# Single replacements in a nanobody against a corrinoid adenosyltransferase

The target is a corrinoid adenosyltransferase from the Microgenomates group, possibly one domain of the full protein. The site is a largely nonpolar patch formed by helices and adjoining loops. Nothing here is measured: all structures and outcomes are computational predictions.

Target sequence: MSIYTRTGDNGTTSLFGGKRVLKSDLLVETYGIIDELSSFLGLLIFYIKNKSDKKDVTAIQKDLYLIMGNLAGARTNLNPLDKRIAQFEKEIDLLENQLPPLSQFVLPQGSIVSIYAHICRTICRRAERNFVRYYNSQKSKQKNFKSILSYFNRLSDYLYIKARQYNKNKKEEMRV

Starting nanobody: EVQLVESGGGLVQAGGSLRLSCVASGITIGGEALAWYRQPPGNERDWVATIMLRFTFPADSVKGRFTVSRDNAKNTLYLQMNSLEPEDTATYYCWDRSHDIWGQGTLVTVSS

Co-folded model of the target and the binder:
């Protein structure tokens, strides 16, 4: 049993079938980016000190696994996504009240944990864009599209505010 | 033309094992989301297991008993079925999600 496929390694084998190959490429690209995001969240977890935050990021990795399964056609239960989105919104609201207001863009610098939260944020944004491209290439609409899209969108906001939080104790946010 | 051809079905006693194969032609299956479905007599098709890249997703009813895998060199999807029960009796189909292509099916009969 192999933990990898040669098609992913070649990147081009599914391109020769025209329209169908292009749909396969969008799905593989989306899945690959979600896998990449989960891997970098693992690295973020390594640097997080707070046990509650480690649990929260681990829960995100489990959500991403369910999303990957759903995209692949598995009947995974996506009901937890709506609850997670609400949790993100609550944490964002709380932290926005605690952090200095921004009048300028914040450079993604500071503590190592903040830097990795920003890296995860940008990968999450790329996953969202590719998911939209994949979804728009489908003739039949998936019922979970809105939940998955909202999840990625809110997750990127959550990672942004956490990156700010991780710099607060160091007083090292660089503004443009 | 893209085709999926299942094989390996047959009659087996409860507790036994079978390995199903699904050979693809006209596509390269390595990057595809591929699945096994089954249709019990007189019932609708039901999802069995999915593989995408290195990840597998078994249905709860077969978790721990069935294993999906693929051999990219042979362009073949497999379903290893262990500890078979009479309720596993069905026609088994492979499905390529990316191209929405089904095979013709292979019949598995599990006798008590």

Numbering is sequential along each chain, without an antibody scheme. The target's helices present Leu27, Tyr31, Asp35, Tyr65, Met68, Gly69 and Ala72, beside a loop running from Gly73 to Thr76. The nanobody covers the helices mainly with CDR2, while its framework meets the loop and its CDR3 reaches target Tyr134. Each variant is compared with the baseline, the best design so far.

## R54K

R54K in CDR2 leaves predicted binding about unchanged and is not kept. Binder Arg54 forms a salt bridge with target Asp35, and lysine does the same. Both side chains are long and positively charged, which probably makes them interchangeable here.

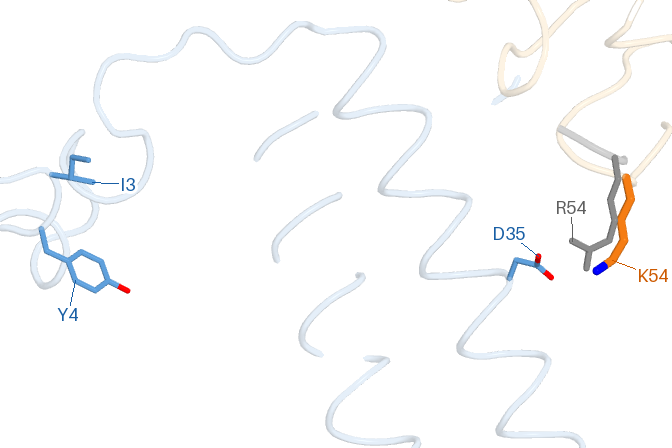
R54K, with the old side chain in gray, the new one in orange, and target Ile3, Tyr4 and Asp35 in blue. Each close-up shows one of several predicted models, with close polar atoms joined by dashes; the text follows the consensus of the predictions, so the two can differ.

## M52L

M52L outperforms the starting design in silico and becomes the baseline. In CDR2, Met52 rests against target Leu27, Tyr31 and Ala72; leucine keeps the latter two and trades Leu27 for Met68. The pose shifts: binder Ala33 meets target Tyr31, binder Leu53 moves from target Tyr31 to Asp35, and binder Phe55 moves from target Asp35 to Tyr65. The less flexible leucine may seat the loop better on this nonpolar surface.

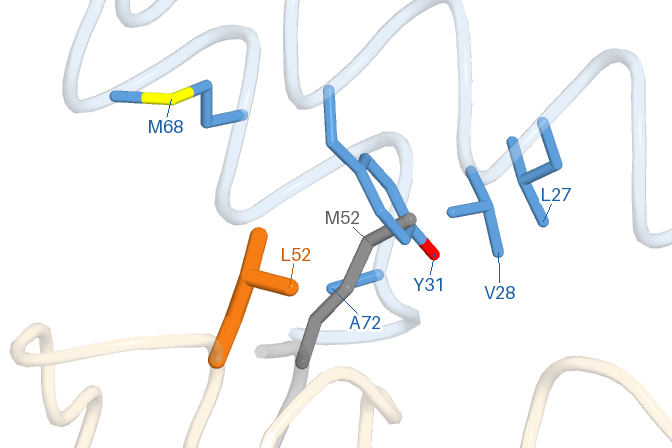
M52L among target Leu27, Val28, Tyr31, Met68 and Ala72.

## R97K

R97K in CDR3 gives a predicted loss, so arginine stays. Binder Arg97 lies against target Leu27 and Ala72 and hydrogen-bonds to Tyr134 and the Leu71 backbone. Lysine touches target Leu27, Leu71, Ala72 and Gly73 but makes neither hydrogen bond. Positive charge alone seems unable to replace the bonds of the guanidinium group.

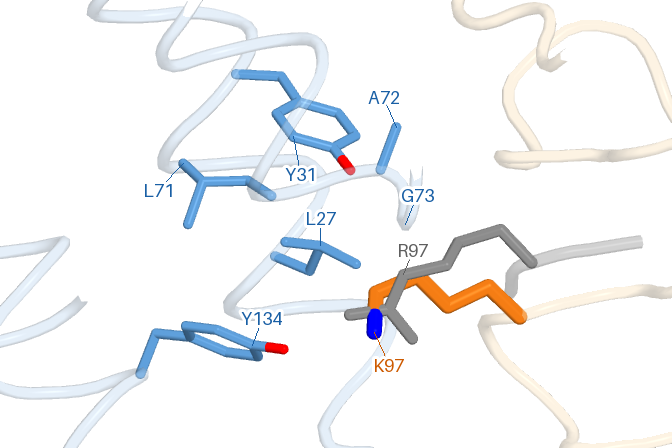
R97K with target Leu27, Leu71, Ala72, Gly73 and Tyr134.

## R97N

The R97N variant is a poorer predicted binder and is set aside. Asparagine replaces arginine's contacts with a hydrogen bond to the backbone of target Ala72, and is probably too short to reach Tyr134. Binder Leu52, Leu53 and Phe57 also lose contact with target Met68, Asp35 and Thr76, respectively.

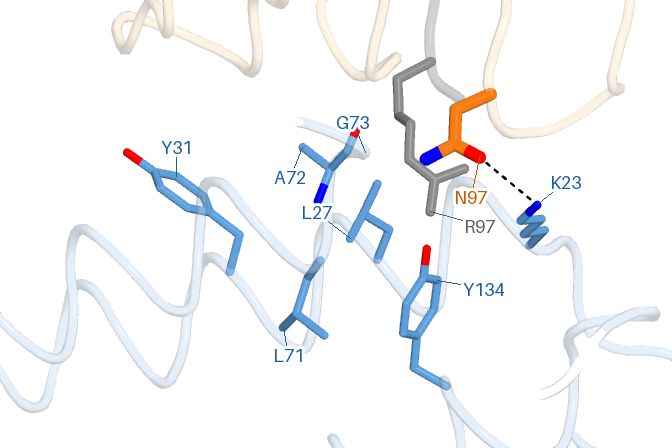
R97N with target Leu27, Leu71, Ala72 and Tyr134.

## F57I

F57I in CDR2 causes a large predicted loss and is dropped. Binder Phe57 spans target Tyr65, Gly69, Ala74 and Thr76, where helix meets loop. With isoleucine the nanobody cannot be placed reliably, so there are no new contacts to interpret. A short side chain that branches at the beta carbon, next to the backbone, may fit this surface badly.

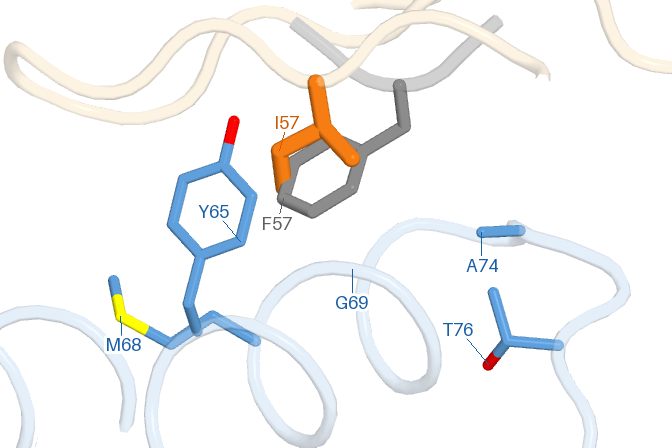
F57I with target Tyr65, Met68, Gly69, Ala74 and Thr76.

## F57W

F57W brings a predicted gain, making M52L/F57W the baseline. Tryptophan keeps phenylalanine's partners, adds target Met68 and hydrogen-bonds to the backbone of target Tyr65, while binder Leu52 gives up its own contact with Met68. Target Gly69 has no side chain, which plausibly leaves room for the broad indole ring, and the indole NH supplies a donor that phenylalanine lacks.

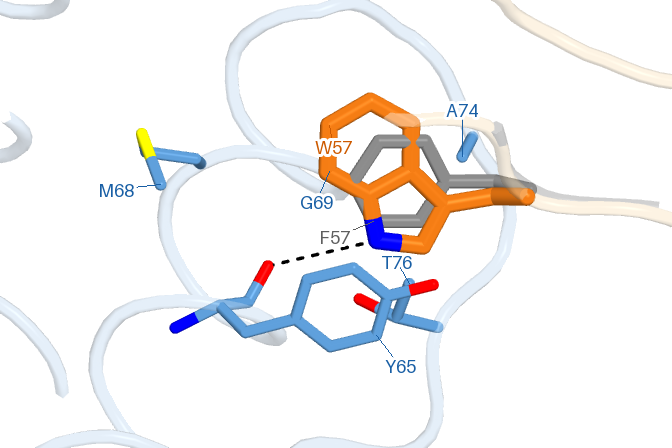
F57W against target Tyr65, Met68, Gly69, Ala74 and Thr76.

## W57M

W57M is about level with the baseline in silico, and tryptophan is retained. Of the indole's contacts, methionine keeps only the packing against target Tyr65. In a shifted pose, binder Tyr37 hydrogen-bonds to the target Gly73 backbone and touches Arg75, and binder Trp47 reaches target Thr76. Binder Ala33, Asp46 and Thr56 lose their links to target Tyr31, Arg75 and Tyr65, respectively. The new framework contacts may offset these losses, so a ring is apparently not essential here.

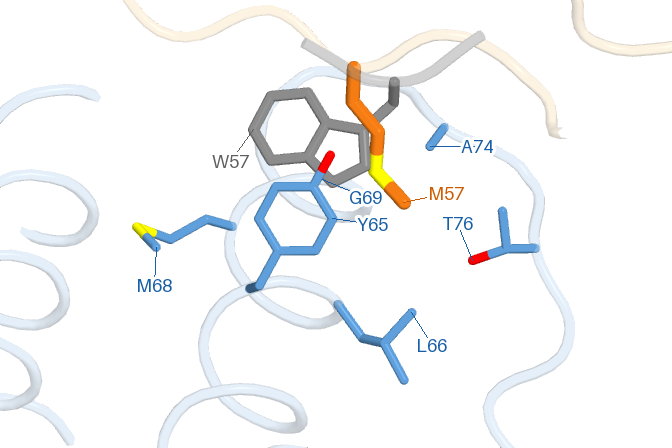
W57M with target Tyr65, Met68, Gly69, Ala74 and Thr76.

## L52G

L52G underperforms in silico and is not carried forward. Binder Leu52 sits on target Tyr31 and Ala72, whereas glycine only grazes Tyr31. Binder Leu53, Trp57 and Arg97 pick up target Tyr31, Ala72 and Gly73, respectively, while binder Ala33 leaves Tyr31. These adjustments seem insufficient to replace the missing nonpolar side chain.

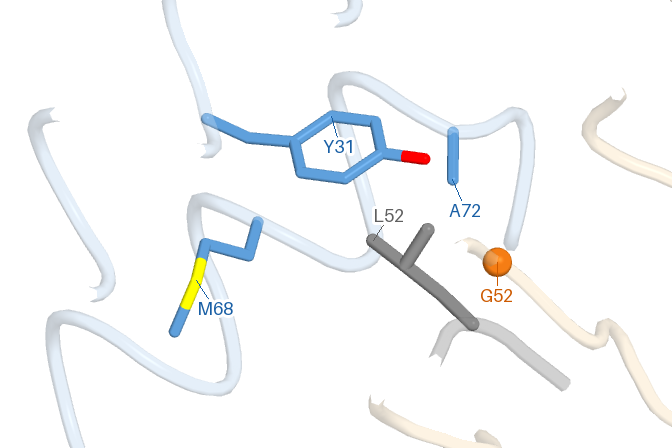
L52G beside target Tyr31, Met68 and Ala72.

## L52W

With L52W, predicted binding hardly changes, so leucine stays. Tryptophan keeps target Tyr31 and exchanges Ala72 for Gly32 and Met68. The position appears to have room for a much larger hydrophobic residue, without benefiting from the extra bulk.

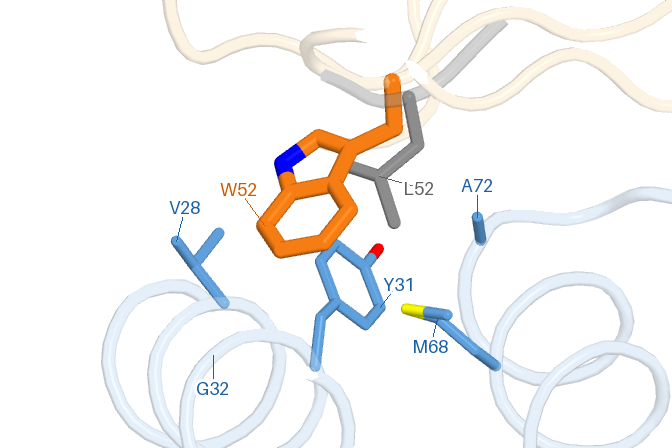
L52W among target Val28, Tyr31, Gly32, Met68 and Ala72.

## A33F

A33F in CDR1 yields a far poorer predicted binder and is discarded. The methyl group of binder Ala33 fits against target Tyr31 and Ala72; with phenylalanine, no dependable arrangement of the complex emerges. The likely cause is that the two surfaces lie too close here to admit a ring.

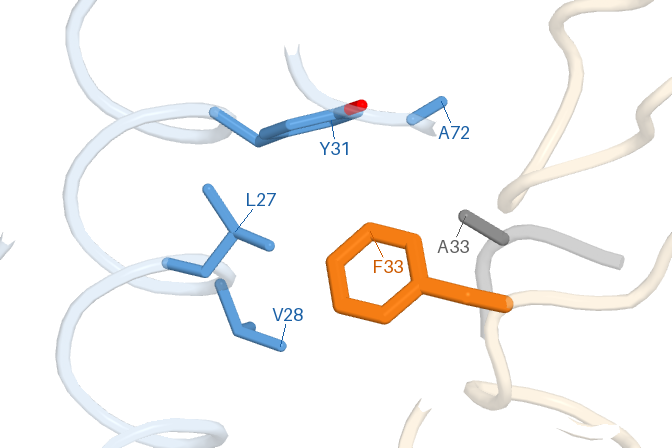
A33F with target Leu27, Val28, Tyr31 and Ala72.

## F55S

F55S in CDR2 outperforms the baseline in silico, and M52L/F55S/F57W is carried forward. Binder Phe55 leans on target Asp35, Tyr65 and Met68, while serine instead touches target Tyr31 and hydrogen-bonds to it.

The pose shifts, bringing binder Leu52, Leu53 and Trp57 onto target Leu27, Tyr31 and Ala72, respectively. Binder Ala33 leaves target Tyr31, binder Arg97 leaves target Leu27, and the salt bridge from binder Asp46 to target Arg75 opens. The small hydroxyl side chain may help both through its own bond and by letting its neighbours settle on the helices.

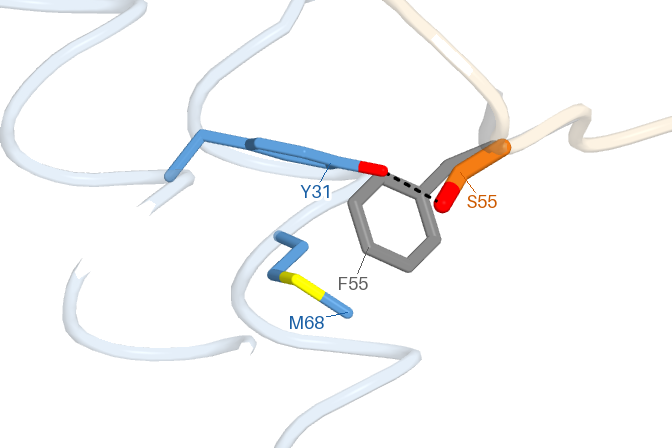
F55S with target Tyr31 and Met68, the old binder superposed on the new pose.

## H99Y

H99Y in CDR3 produces a predicted loss and is not adopted. Binder His99 has no lasting contact with the target; Tyr99 gains a backbone hydrogen bond with target Arg20. As the pose shifts, binder Ala33, Asp46 and Leu52 regain target Tyr31, Arg75 and Met68, respectively. However, binder Leu52 leaves target Leu27, and target Tyr31 loses both its packing with binder Leu53 and its hydrogen bond with binder Ser55. Disturbing CDR2 seems to cost more than the new contacts return.

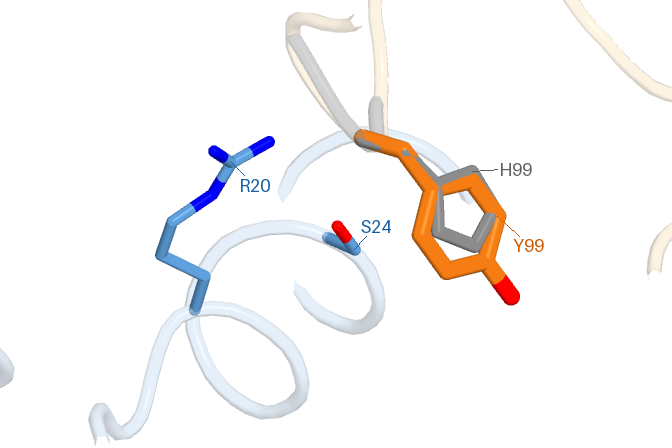
H99Y with target Arg20 and Ser24, the old binder superposed on the new pose.

## R97Y

R97Y roughly matches the baseline in silico, and arginine remains. In the current pose, binder Arg97 lies on target Ala72 and Gly73 and hydrogen-bonds to the Ala72 backbone and Tyr134. Tyrosine keeps the packing but bonds to target Gln138 and Gln142 instead. Binder Ser55 gains target Tyr65, and binder Thr50 loses target Ala72. Unlike lysine or asparagine, tyrosine combines packing with hydrogen bonding, which may explain why it is tolerated.

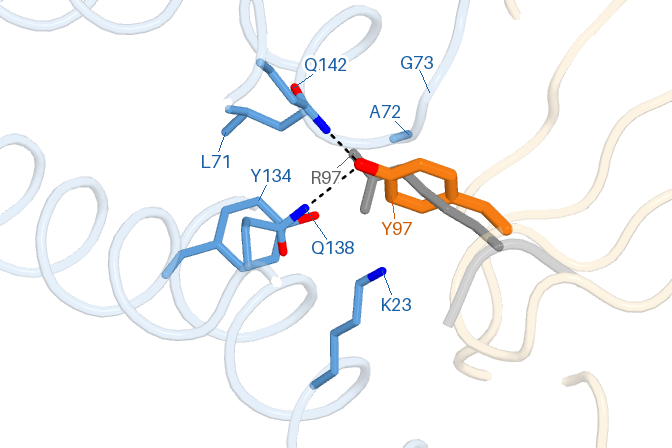
R97Y with target Ala72, Gly73, Tyr134, Gln138 and Gln142.

## S55T

S55T makes no clear difference to predicted binding, so serine stays. Threonine preserves the hydrogen bond and packing with target Tyr31 and also touches Tyr65, while binder Arg97 loses its bond to the target Ala72 backbone. The shared hydroxyl is probably the feature that matters.

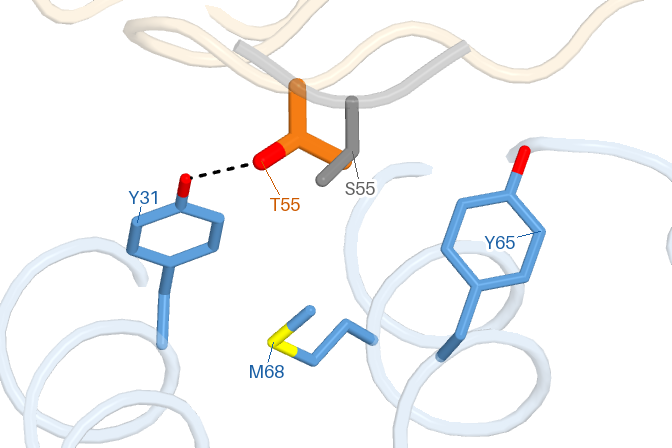
S55T beside target Tyr31, Tyr65 and Met68.

## L52I

A large predicted loss follows L52I, and leucine is kept. Binder Leu52 contacts target Leu27, Tyr31 and Ala72, whereas its isomer meets Val28 and Tyr31. Binder Trp57 also slips off target Thr76, though binder Arg97 gains target Leu27. Beta branching may fit poorly where leucine and tryptophan are both accepted, but these modest contact changes do not fully explain the size of the effect.

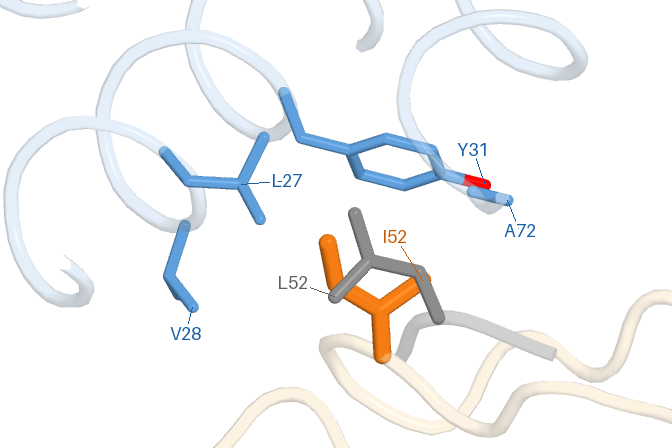
L52I among target Leu27, Val28, Tyr31 and Ala72.

## L53G

L53G in CDR2 underperforms by a wide margin in silico and is rejected. Binder Leu53 covers target Val28 and Tyr31, and glycine makes no persistent contact. Binder Leu52 and Trp57 also lose target Leu27 and Ala72, respectively, while binder Ser55 gains target Tyr65. Lost hydrophobic burial and a more flexible loop could both contribute.

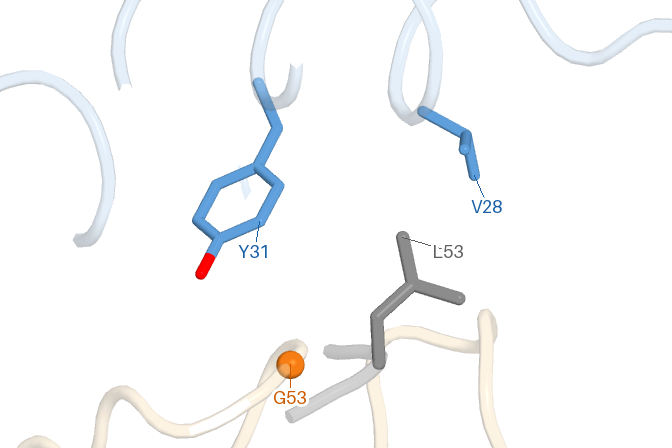
L53G beside target Val28 and Tyr31.

## T28W

The T28W variant, altered in CDR1, is a poorer predicted binder, and the baseline stands. Neither threonine nor tryptophan consistently touches the target. Binder Arg97 loses its hydrogen bond to the target Ala72 backbone, but the same happens without cost in S55T, so the contacts leave this result unexplained.

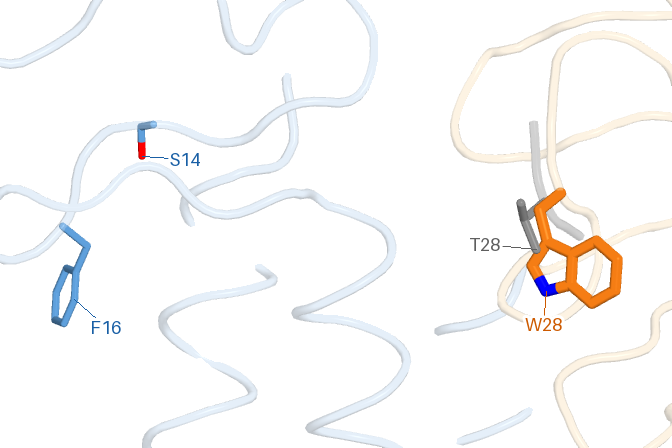
T28W with target Ser14 and Phe16.

## M52L/F55S/F57W and what the target favors

The best design overall is M52L/F55S/F57W, a far better predicted binder than the start, with a confidently modelled interface.

Final sequence: EVQLVESGGGLVQAGGSLRLSCVASGITIGGEALAWYRQPPGNERDWVATILLRSTWPADSVKGRFTVSRDNAKNTLYLQMNSLEPEDTATYYCWDRSHDIWGQGTLVTVSS

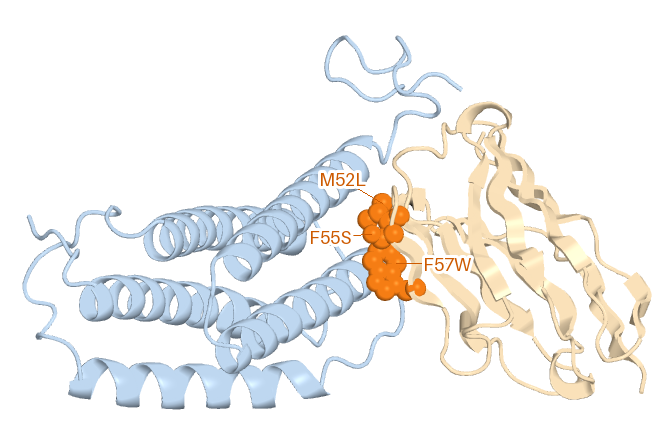
The final complex, with the target in pale blue, the binder in pale orange and the side chains that differ from the start as orange spheres.

The predictions favor an interface carried by CDR2. Around target Tyr31, they favor leucines at binder positions 52 and 53, with tryptophan tolerated at 52, and a small hydroxyl residue, serine or threonine, at 55. At binder position 57, tryptophan covers the junction of helix and loop and bonds to the target Tyr65 backbone; methionine does comparably in a shifted pose. Binder Trp47, Thr50 and Thr56 add supporting contacts but are untested.

Outside CDR2, the predictions favor a small residue at binder position 33, facing target Ala72. At binder position 97 they favor a long side chain that both packs and hydrogen-bonds, such as arginine or tyrosine.

On this computed evidence, the binder replacements to avoid are isoleucine at 52 or 57, glycine at 52 or 53, phenylalanine at 33, and lysine or asparagine at 97. Large aromatics at the periphery, tryptophan at 28 and tyrosine at 99, also bring predicted losses.